# Reading an antibody interface with Topoisomerase I damage affected protein 2

The target is Topoisomerase I damage affected protein 2 from Candida glabrata: MVIEKIDDKSSNSPLTAPRLIDLIESQFSESQVSADTLIQHILESLNKHSSQYKYIVSVTSIDIPTESSSSCEIDNKFGASWNAKKDGFLTHVLEDKHAGKNHVVSVAWLSK

The starting binder is an antibody Fv: VH: QITLKESGPTLVKPTQTLTLTCTFSGFSEEEKGLGTSWIRQPPGKALEWLASIYVLDIKRNNPSLKSRLTVTKDTSKNQVVLTMTNMDPVDTATYYCARPGLDEHRPRPLGVWGQGTLVTVSS VL: DIQMTQSPSSLSTSVGDRVTITCRASQGVSSYLAWYQQKPGKAPKLLIYAASSLKSGVASRFSGSGSGTDFTFTISSLQPEDVATYFCQQGFRNPLTFGQGTKLEIK

Here is the predicted structure of the unmutated complex.
């Protein structure tokens, strides 16, 4: 799996990559059931943090075959009419091997 | 060298409020925004999670103690503070602060712990 | 709340023996399962995270397996310095919960 944009951007970035990952993980542990709930909670937190951006949050759940014990590489591409200095995105994978799934969470921020 | 250290009183009386401070050192600016958890262990008993404070001031308290706990963070001082009201002798325990490492995809395992501080509650 | 039940509660065995400790979650916790070692008077030390991943710097005789509700911790060849209490912890859902511990001793 390849993460497209993880770099901590300048003061225009809403959160550093580690902090955004911490947000995703902390909301996952409280969002018991659905991708919709996870998306809503992440968006609520980001909008409360900074109204300077529009946000897009995507959750893709991928079934992982149980016999595959090696790493699974996911290449996630996300495009927009970027402002290269202000916009960006980050992809983080939540592993749910118990359910035989990975959840690919992408968060994009677009400067207003 | 990443370290955490708990500080606060070692003896409190029943009904008093306990305030404990977790101080970090050796953390990068990126690491300072990550979650910190408070855990306690009564003598000879299992560990019990009390509270955590995560990025964007997201706070989570153990429901069994919810109204008694307040957790706050002061990143300018590299500190996380736990306040626990109405202490009782059953709250006698070693109190730890802990956090996960940066390398985990799931930052819920507690890879870095303070040394702990024993708090005794007696009259 | 997700309850974590360990077995056995205590274990006495010989240096060189294989040690197996089990942990059962009352609900599925995926692979959000960690194993800790705790010696008297010391903070817990993380050995294994994500059910089977060995923390950097931890001896290779320690291992973990399982997913969902049933987890196993193994010491392949017991050493004198492994005398401690071992416990599991789930990180899947709040409240974070810990097993009651397994006290490991040398005969």
């Amino acid at each position: 799996m390849v993460i497209e944009k993880i770099d901590d951007k300048s003061s225009n970035s809403p959160l550093t990559a580690p902090r955004l990952i911490d947000l995703i993980e902390s909301q996952f542990s409280e969002s018991q059931v659905s991708a919709d709930t996870l998306i809503q909670h992440i968006l609520e937190s980001l909008n409360k943090h900074s109204s300077q951006y529009k946000y897009i949050v995507s959750v893709t759940s991928i079934d992982i075959p149980t016999e595959s014990s090696s790493s699974c590489e996911i290449d996630n591409k996300f495009g927009a009419s970027w402002n290269a200095k202000k916009d960006g995105f980050l992809t983080h994978v939540l592993e749910d091997k118990h359910a035989g799934k990975n959840h690919v969470v992408s968060v994009a921020w677009l400067s207003k | 060298q990443i370290t955490l250290k708990e500080s606060g009183p070692t003896l409190v009386k029943p009904t008093q409020t306990l305030t404990l401070t977790c101080t970090f050192s050796g953390f990068s600016e990126e690491e300072k925004g990550l979650g910190t958890s408070w855990i306690r262990q009564p003598p000879g008993k299992a560990l019990e999670w009390l509270a955590s404070i995560y990025v964007l001031d997201i706070k989570r308290n153990n429901p069994s103690l919810k109204s008694r706990l307040t957790v706050t963070k002061d990143t300018s001082k590299n500190q996380v503070v736990l306040t626990m009201t109405n202490m009782d002798p059953v709250d006698t325990a070693t109190y730890y602060c802990a956090r996960p490492g940066l390398d985990e995809h799931r930052p819920r395992p507690l890879g870095v712990w303070g040394q702990g501080t024993l708090v005794t509650v007696s009259s | 709340d997700i309850q974590m039940t360990q077995s056995p509660s205590s274990l006495s065995t010989s240096v060189g023996d294989r040690v197996t400790i089990t942990c059962r979650a009352s609900q599925g916790v995926s692979s959000y399962l960690a194993w800790y070692q705790q010696k008297p008077g010391k903070a817990p030390k993380l050995l294994i995270y994500a059910a089977s991943s060995l923390k950097s710097g931890v001896a290779s005789r320690f291992s973990g397996s399982g997913s969902g509700t049933d987890f196993t911790f193994t010491i392949s060849s017991l050493q004198p310095e492994d005398v401690a209490t071992y416990f599991c912890q789930q990180g899947f859902r709040n409240p974070l919960t810990f097993g009651q511990g397994t006290k490991l001793e040398i005969k």

The site centers on a helical stretch of the target from Pro18 to Ser29, where nonpolar side chains mix with the acidic Asp22 and Glu25. Around it lie the target's loop residues Leu15 and Glu30, the helical Ser45 and His49, and a strand from His92 to Asp96 that leads into Lys97 and His98.

All structures and effects on binding here are computed rather than measured, so they may be mistaken. Each mutant is compared with the parent sequence, meaning the best design up to that point. Numbering is sequential along each chain and follows no antibody scheme.

## The light-chain loops and the target's Asp96 and Phe28

Light-chain Ser30, in CDR-L1, hydrogen bonds to the target's Asp96. What happens on mutating serine 30 to histidine?

Predicted binding is essentially unchanged, and the parent sequence keeps serine. The histidine lies against target residues Glu95, Asp96 and Lys97, hydrogen bonding to Glu95 and to the backbone of Lys97 and His98. Extra contacts need not bring a gain, perhaps because polar groups must give up water to make them.

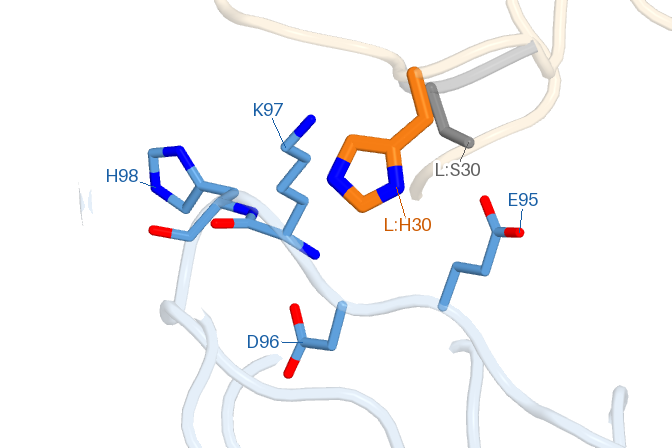
Light-chain serine 30 to histidine near target Glu95, Asp96, Lys97 and His98, with the old binder laid onto the new pose, the old side chain gray, the new one orange and target residues blue. In every panel, a dashed line is a polar contact in that particular model; some don't hold up in repeat predictions, and the text doesn't count them.

In CDR-L3, light-chain Arg93 hydrogen bonds to the backbone of the target's Phe28 and rests against its Gln32. How does arginine 93 to tyrosine fare?

Predicted affinity falls, so arginine stays. The mutant cannot be placed on the target with confidence, which leaves its contacts unknown. Possibly a rigid ring cannot reach the backbone as the flexible arginine does.

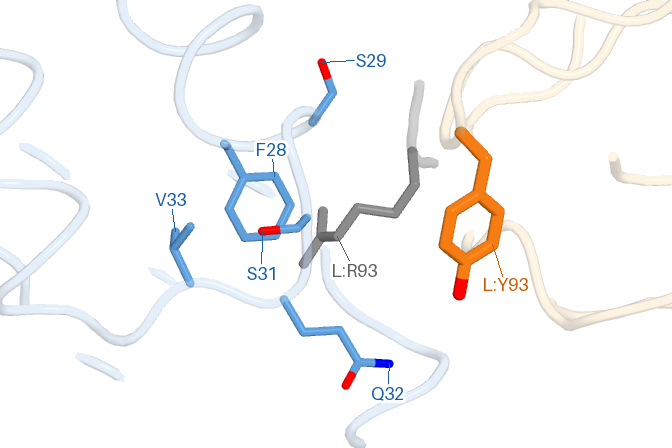
Light-chain arginine 93 to tyrosine, with target Phe28, Ser29 and Gln32.

## The heavy-chain loops around the target's Asp22

Heavy-chain Gly35, in CDR-H1, only grazes the target's Asp22. What follows from changing glycine 35 to proline?

The mutation is computed to be unfavorable and is dropped. No reliable pose emerges to explain this. Proline restricts the backbone and lacks an amide hydrogen, so it may distort the loop.

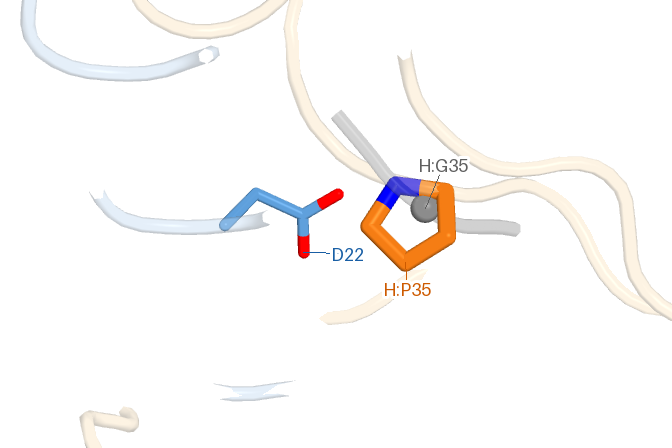
Heavy-chain glycine 35 to proline, beside target Asp22.

Heavy-chain Val55, in CDR-H2, sits against the target's Arg19, Asp22 and Leu23, and its backbone hydrogen bonds to that aspartate. What does valine 55 to tyrosine do?

Predicted affinity rises sharply, and this mutant becomes the parent sequence. Tyr55 gives up target Leu23 but keeps the other contacts and adds a hydrogen bond to the backbone of target Pro14. Light-chain Tyr32 also gains a bond to the backbone of target Glu95. The benefit plausibly comes from reach, as the ring covers the helix while its hydroxyl finds a partner beyond valine's range.

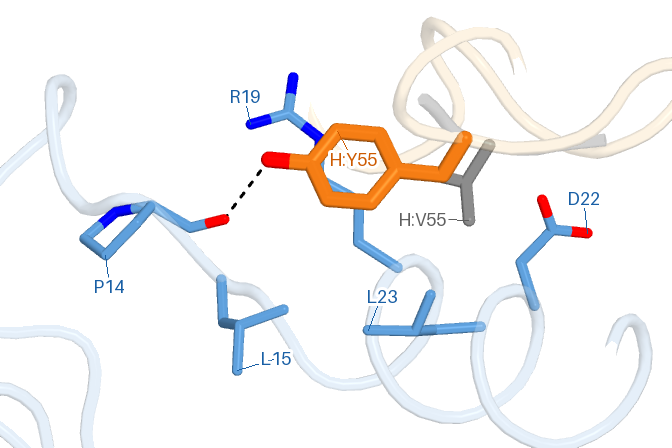
Heavy-chain valine 55 to tyrosine, among target Pro14, Leu15, Arg19, Asp22 and Leu23.

With heavy-chain Tyr55 so placed, heavy-chain Pro107 in CDR-H3 touches the target's Glu25, and light-chain Phe92 in CDR-L3 brushes its Phe28. What is the combined effect of heavy-chain tyrosine 55 to valine, heavy-chain proline 107 to tyrosine and light-chain phenylalanine 92 to tyrosine?

The mutant comes out ahead in the prediction, and all three mutations carry forward. Val55 loses the bond to target Pro14 but contacts target Leu15 and Leu23. Tyr107 leans on and hydrogen bonds to target Glu95, while Tyr92 meets target Phe28 and bonds to target Asp96. Heavy-chain His105 also settles against the target's Pro18 and Ile21. Tyrosine hydroxyls may suit the acidic strand, but this comparison cannot credit any one mutation, nor does it show that valine beats tyrosine at position 55.

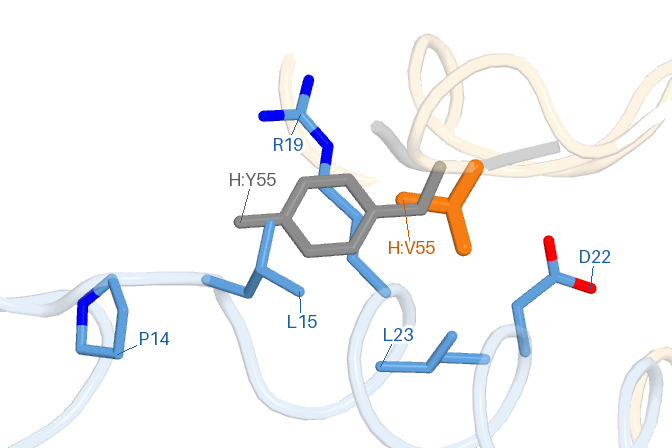
Heavy-chain tyrosine 55 to valine, among target Pro14, Leu15, Arg19, Asp22 and Leu23.

Heavy-chain His105, in CDR-H3, now rests on the target's Pro18 and Ile21. Where does histidine 105 to phenylalanine lead?

Predicted binding is slightly improved, and phenylalanine joins the parent sequence. It keeps those contacts and extends to target Asp22, while light-chain Asn94 gains a hydrogen bond to target Ser29. A nonpolar ring probably matches proline and isoleucine a little better than a polar one does.

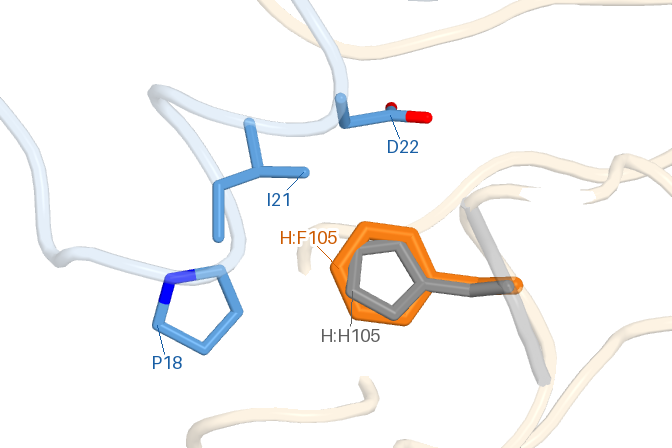
Heavy-chain histidine 105 to phenylalanine, with target Pro18, Ile21 and Asp22.

## CDR-L1 and CDR-H1

In the current parent sequence, light-chain Ser30 only skims the target's Glu95, Asp96 and Lys97. How does the design respond to serine 30 to arginine?

It scores far below the parent sequence, so serine remains. There is no trustworthy pose from which to read a cause. Since histidine is tolerated here in the starting design, the trouble may be arginine's greater length or its full positive charge near target Lys97. Nearby acids are no guarantee that a basic residue will fit.

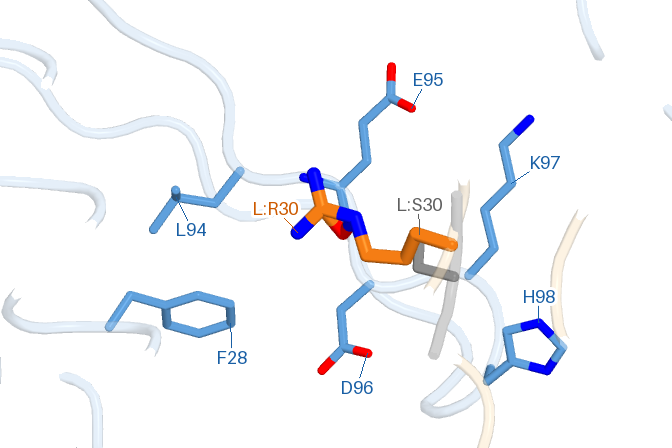
Light-chain serine 30 to arginine, with target Phe28 and Leu94 through His98.

Nearby, light-chain Gly28 uses its backbone to hydrogen bond to the target's His98. What comes of mutating glycine 28 to histidine?

Predicted binding is reduced, and glycine is retained. The histidine lies against target Lys97, but the backbone bond is gone, and heavy-chain Tyr107 loses its hold on target Glu95. Although heavy-chain Glu30 picks up new contacts, the added side chain seems to shift the binder at a net cost.

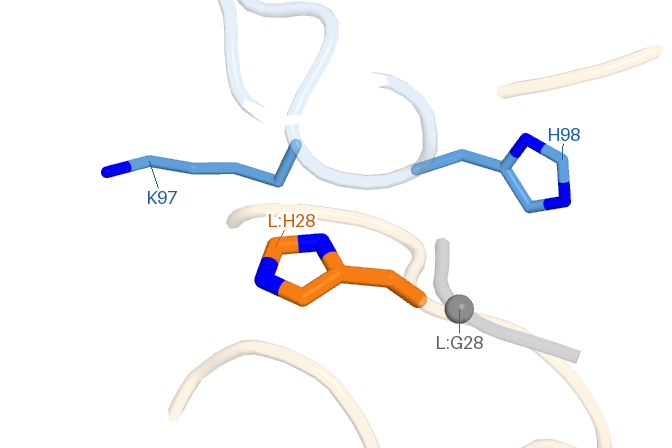
Light-chain glycine 28 to histidine, beside target Lys97 and His98.

Heavy-chain Leu34, in CDR-H1, lies on the target's Pro18 and Asp22. What about leucine 34 to glutamate?

This mutant comes out behind in the prediction and is set aside. The glutamate forms a salt bridge with target Arg19 but leaves target Pro18 and sits close to the negative charge of target Asp22. Some CDR-H2 packing disappears too. Repulsion and lost nonpolar contact likely outweigh the salt bridge.

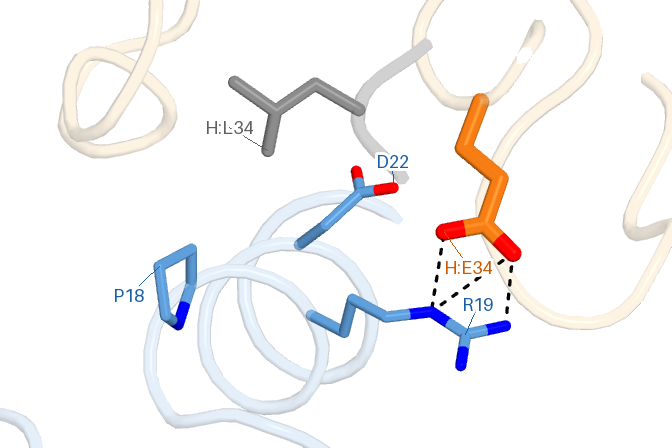
Heavy-chain leucine 34 to glutamate, with target Pro18, Arg19 and Asp22.

## CDR-H2 and the CDR3 loops

Heavy-chain Arg60, in CDR-H2, forms a salt bridge with target Glu30 and hydrogen bonds to target Gln27 and the backbone of target Ser26. Heavy-chain Phe105 covers the target's Pro18, Ile21 and Asp22. Its neighbor Arg106 pairs with the target's Glu25, touches its His92 and bonds to its Val93 backbone. What happens when arginine 60 to lysine, phenylalanine 105 to isoleucine and arginine 106 to aspartate come together?

Predicted affinity falls steeply, and none of them is kept. The pose is uncertain, and the effects cannot be separated. One reasonable suspect is the aspartate, which puts a negative charge where arginine pairs with an acid.

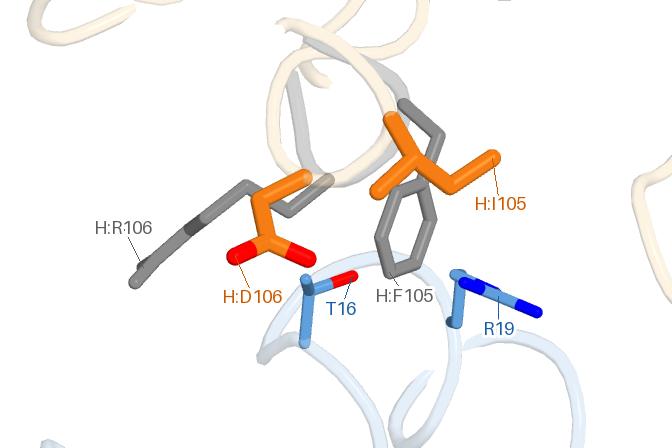
Heavy-chain arginine 106 to aspartate and phenylalanine 105 to isoleucine, with target Thr16 and Arg19 and the old binder laid onto the new pose.

Heavy-chain Arg60 thus still spans the target's Ser26, Gln27 and Glu30. What does arginine 60 to histidine do on its own?

The mutant scores about level with the parent sequence, which keeps arginine. Histidine touches target Ser26 and Glu30 and replaces the salt bridge with a hydrogen bond. This suggests that a polar partner for that glutamate can suffice without a full positive charge.

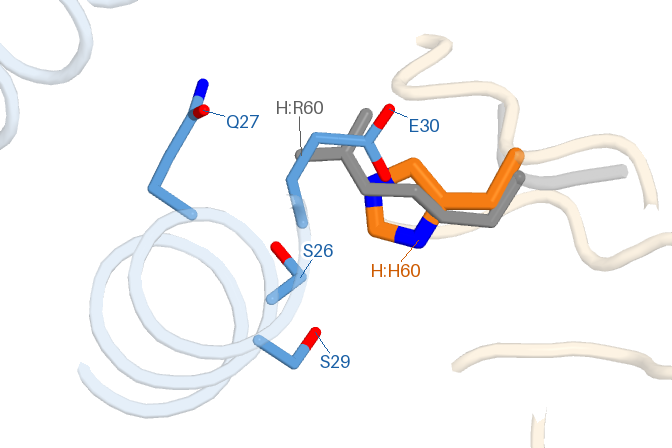
Heavy-chain arginine 60 to histidine, with target Ser26, Gln27, Ser29 and Glu30.

Heavy-chain Leu56, in CDR-H2, nestles among the target's Leu15, Leu23, Ser45 and His49. On the same chain, Phe105 covers the patch around target Pro18, and Tyr107 bonds to target Glu95. How do leucine 56 to threonine, phenylalanine 105 to lysine and tyrosine 107 to arginine fare as a set?

The combination is computed to be strongly unfavorable, and the parent sequence stands. With no dependable pose and no single mutation tested alone, the cause stays open. Each replacement is more polar than the original, so lost hydrophobic packing is a plausible reading.

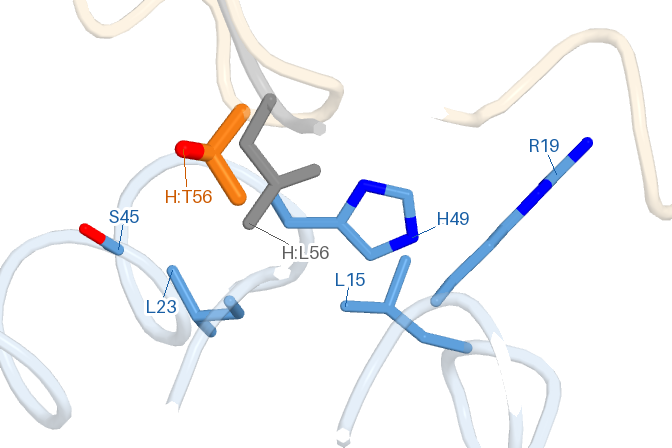
Heavy-chain leucine 56 to threonine, among target Leu15, Arg19, Leu23, Ser45 and His49.

Heavy-chain Arg108, in CDR-H3, touches and hydrogen bonds to the target's Ser29. What is the effect of arginine 108 to serine?

Predicted binding is greatly reduced, so arginine stays. The serine makes no lasting contact with the target. Heavy-chain Ile58 and Arg60 also let go of target Gln27, even as light-chain Ser30 gains contacts around the strand. The long arginine may help seat the binder as a whole.

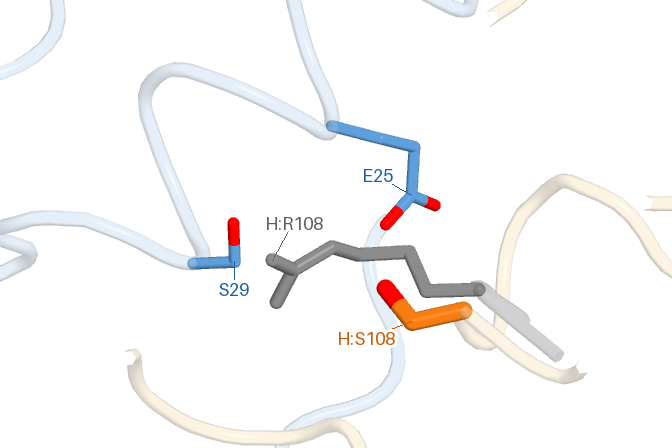
Heavy-chain arginine 108 to serine, with target Glu25 and Ser29.

Light-chain Tyr92 rests on the target's Phe28 and Asp96 and hydrogen bonds to the latter. What results from tyrosine 92 to phenylalanine, which removes the hydroxyl?

Predicted affinity rises slightly, making this mutant the parent sequence. The ring still meets the same target residues without the hydrogen bond, though heavy-chain Leu56 slips off target Leu23. The bond may not repay the cost of stripping water from the hydroxyl. This also hints that heavy-chain Tyr107 contributes more than light-chain Tyr92 to their earlier joint gain.

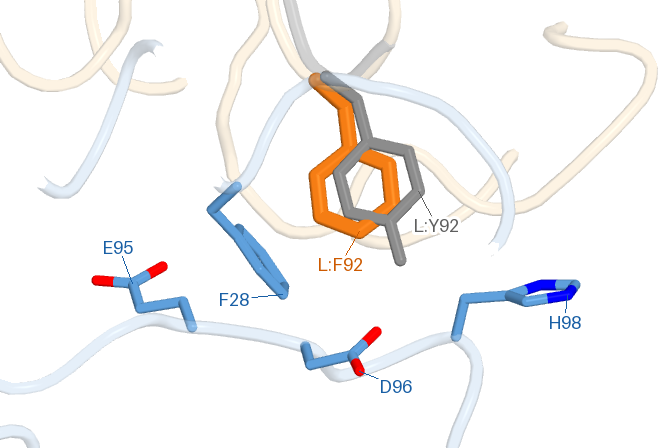
Light-chain tyrosine 92 to phenylalanine, with target Phe28, Glu95, Asp96 and His98.

Heavy-chain Arg108 still lies against the target's Ser29 and bonds to it. How does arginine 108 to tyrosine compare?

It comes out far behind in the prediction and is not adopted. The binder takes a different pose, with the tyrosine against target Arg19. Since both small serine and bulky tyrosine fare badly, this position probably depends on arginine's charge or flexible reach more than on size alone.

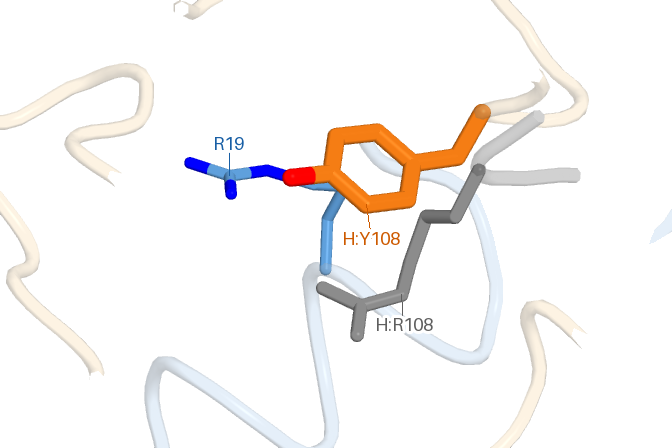
Heavy-chain arginine 108 to tyrosine, with target Arg19 and the old binder laid onto the new pose.

## The whole interface

The best design overall is the mutant that restores light-chain Phe92: VH: QITLKESGPTLVKPTQTLTLTCTFSGFSEEEKGLGTSWIRQPPGKALEWLASIYVLDIKRNNPSLKSRLTVTKDTSKNQVVLTMTNMDPVDTATYYCARPGLDEFRYRPLGVWGQGTLVTVSS VL: DIQMTQSPSSLSTSVGDRVTITCRASQGVSSYLAWYQQKPGKAPKLLIYAASSLKSGVASRFSGSGSGTDFTFTISSLQPEDVATYFCQQGFRNPLTFGQGTKLEIK

It scores far above the starting design, and its interface is predicted with confidence. Only two mutations separate it from the start, both in heavy-chain CDR-H3: histidine 105 to phenylalanine and proline 107 to tyrosine.

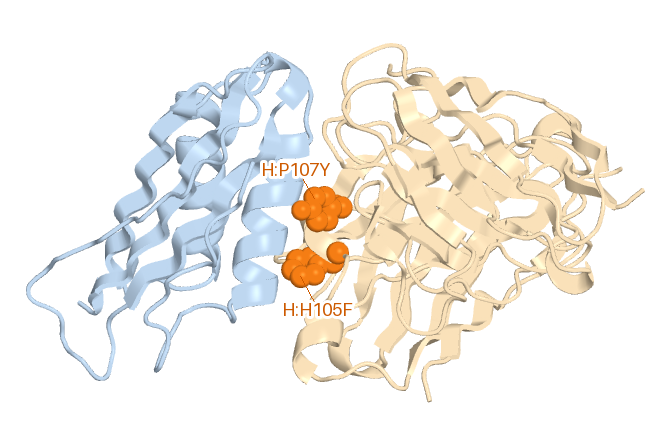
The final complex, with the target pale blue, the binder pale orange and side chains that differ from the start as orange spheres.

The predictions favor a binder that covers the target's nonpolar patches with nonpolar side chains. Heavy-chain Leu34 and Phe105 lie over target Pro18, heavy-chain Leu56 sits by target Leu15, and light-chain Phe92 meets target Phe28 with no need for a hydroxyl. Heavy-chain position 55 accepts valine or tyrosine, each keeping the backbone bond to target Asp22. Tyrosine there is strongly favored in the starting design but is untested alongside the final CDR-H3.

For the polar surface, the predictions favor hydrogen bond donors with reach: heavy-chain Tyr107 at target Glu95, heavy-chain Arg108 at target Ser29, and light-chain Arg93 at the backbone of target Phe28. Heavy-chain Arg106 appears well matched to target Glu25, though it is never changed alone, and heavy-chain position 60 can meet target Glu30 with arginine or histidine.

The predictions also favor keeping the glycines at heavy-chain 35 and light-chain 28. They count against arginine at light-chain 30, an acid at heavy-chain 34, making several nonpolar contacts polar at once, and trading heavy-chain Arg108 for serine or tyrosine.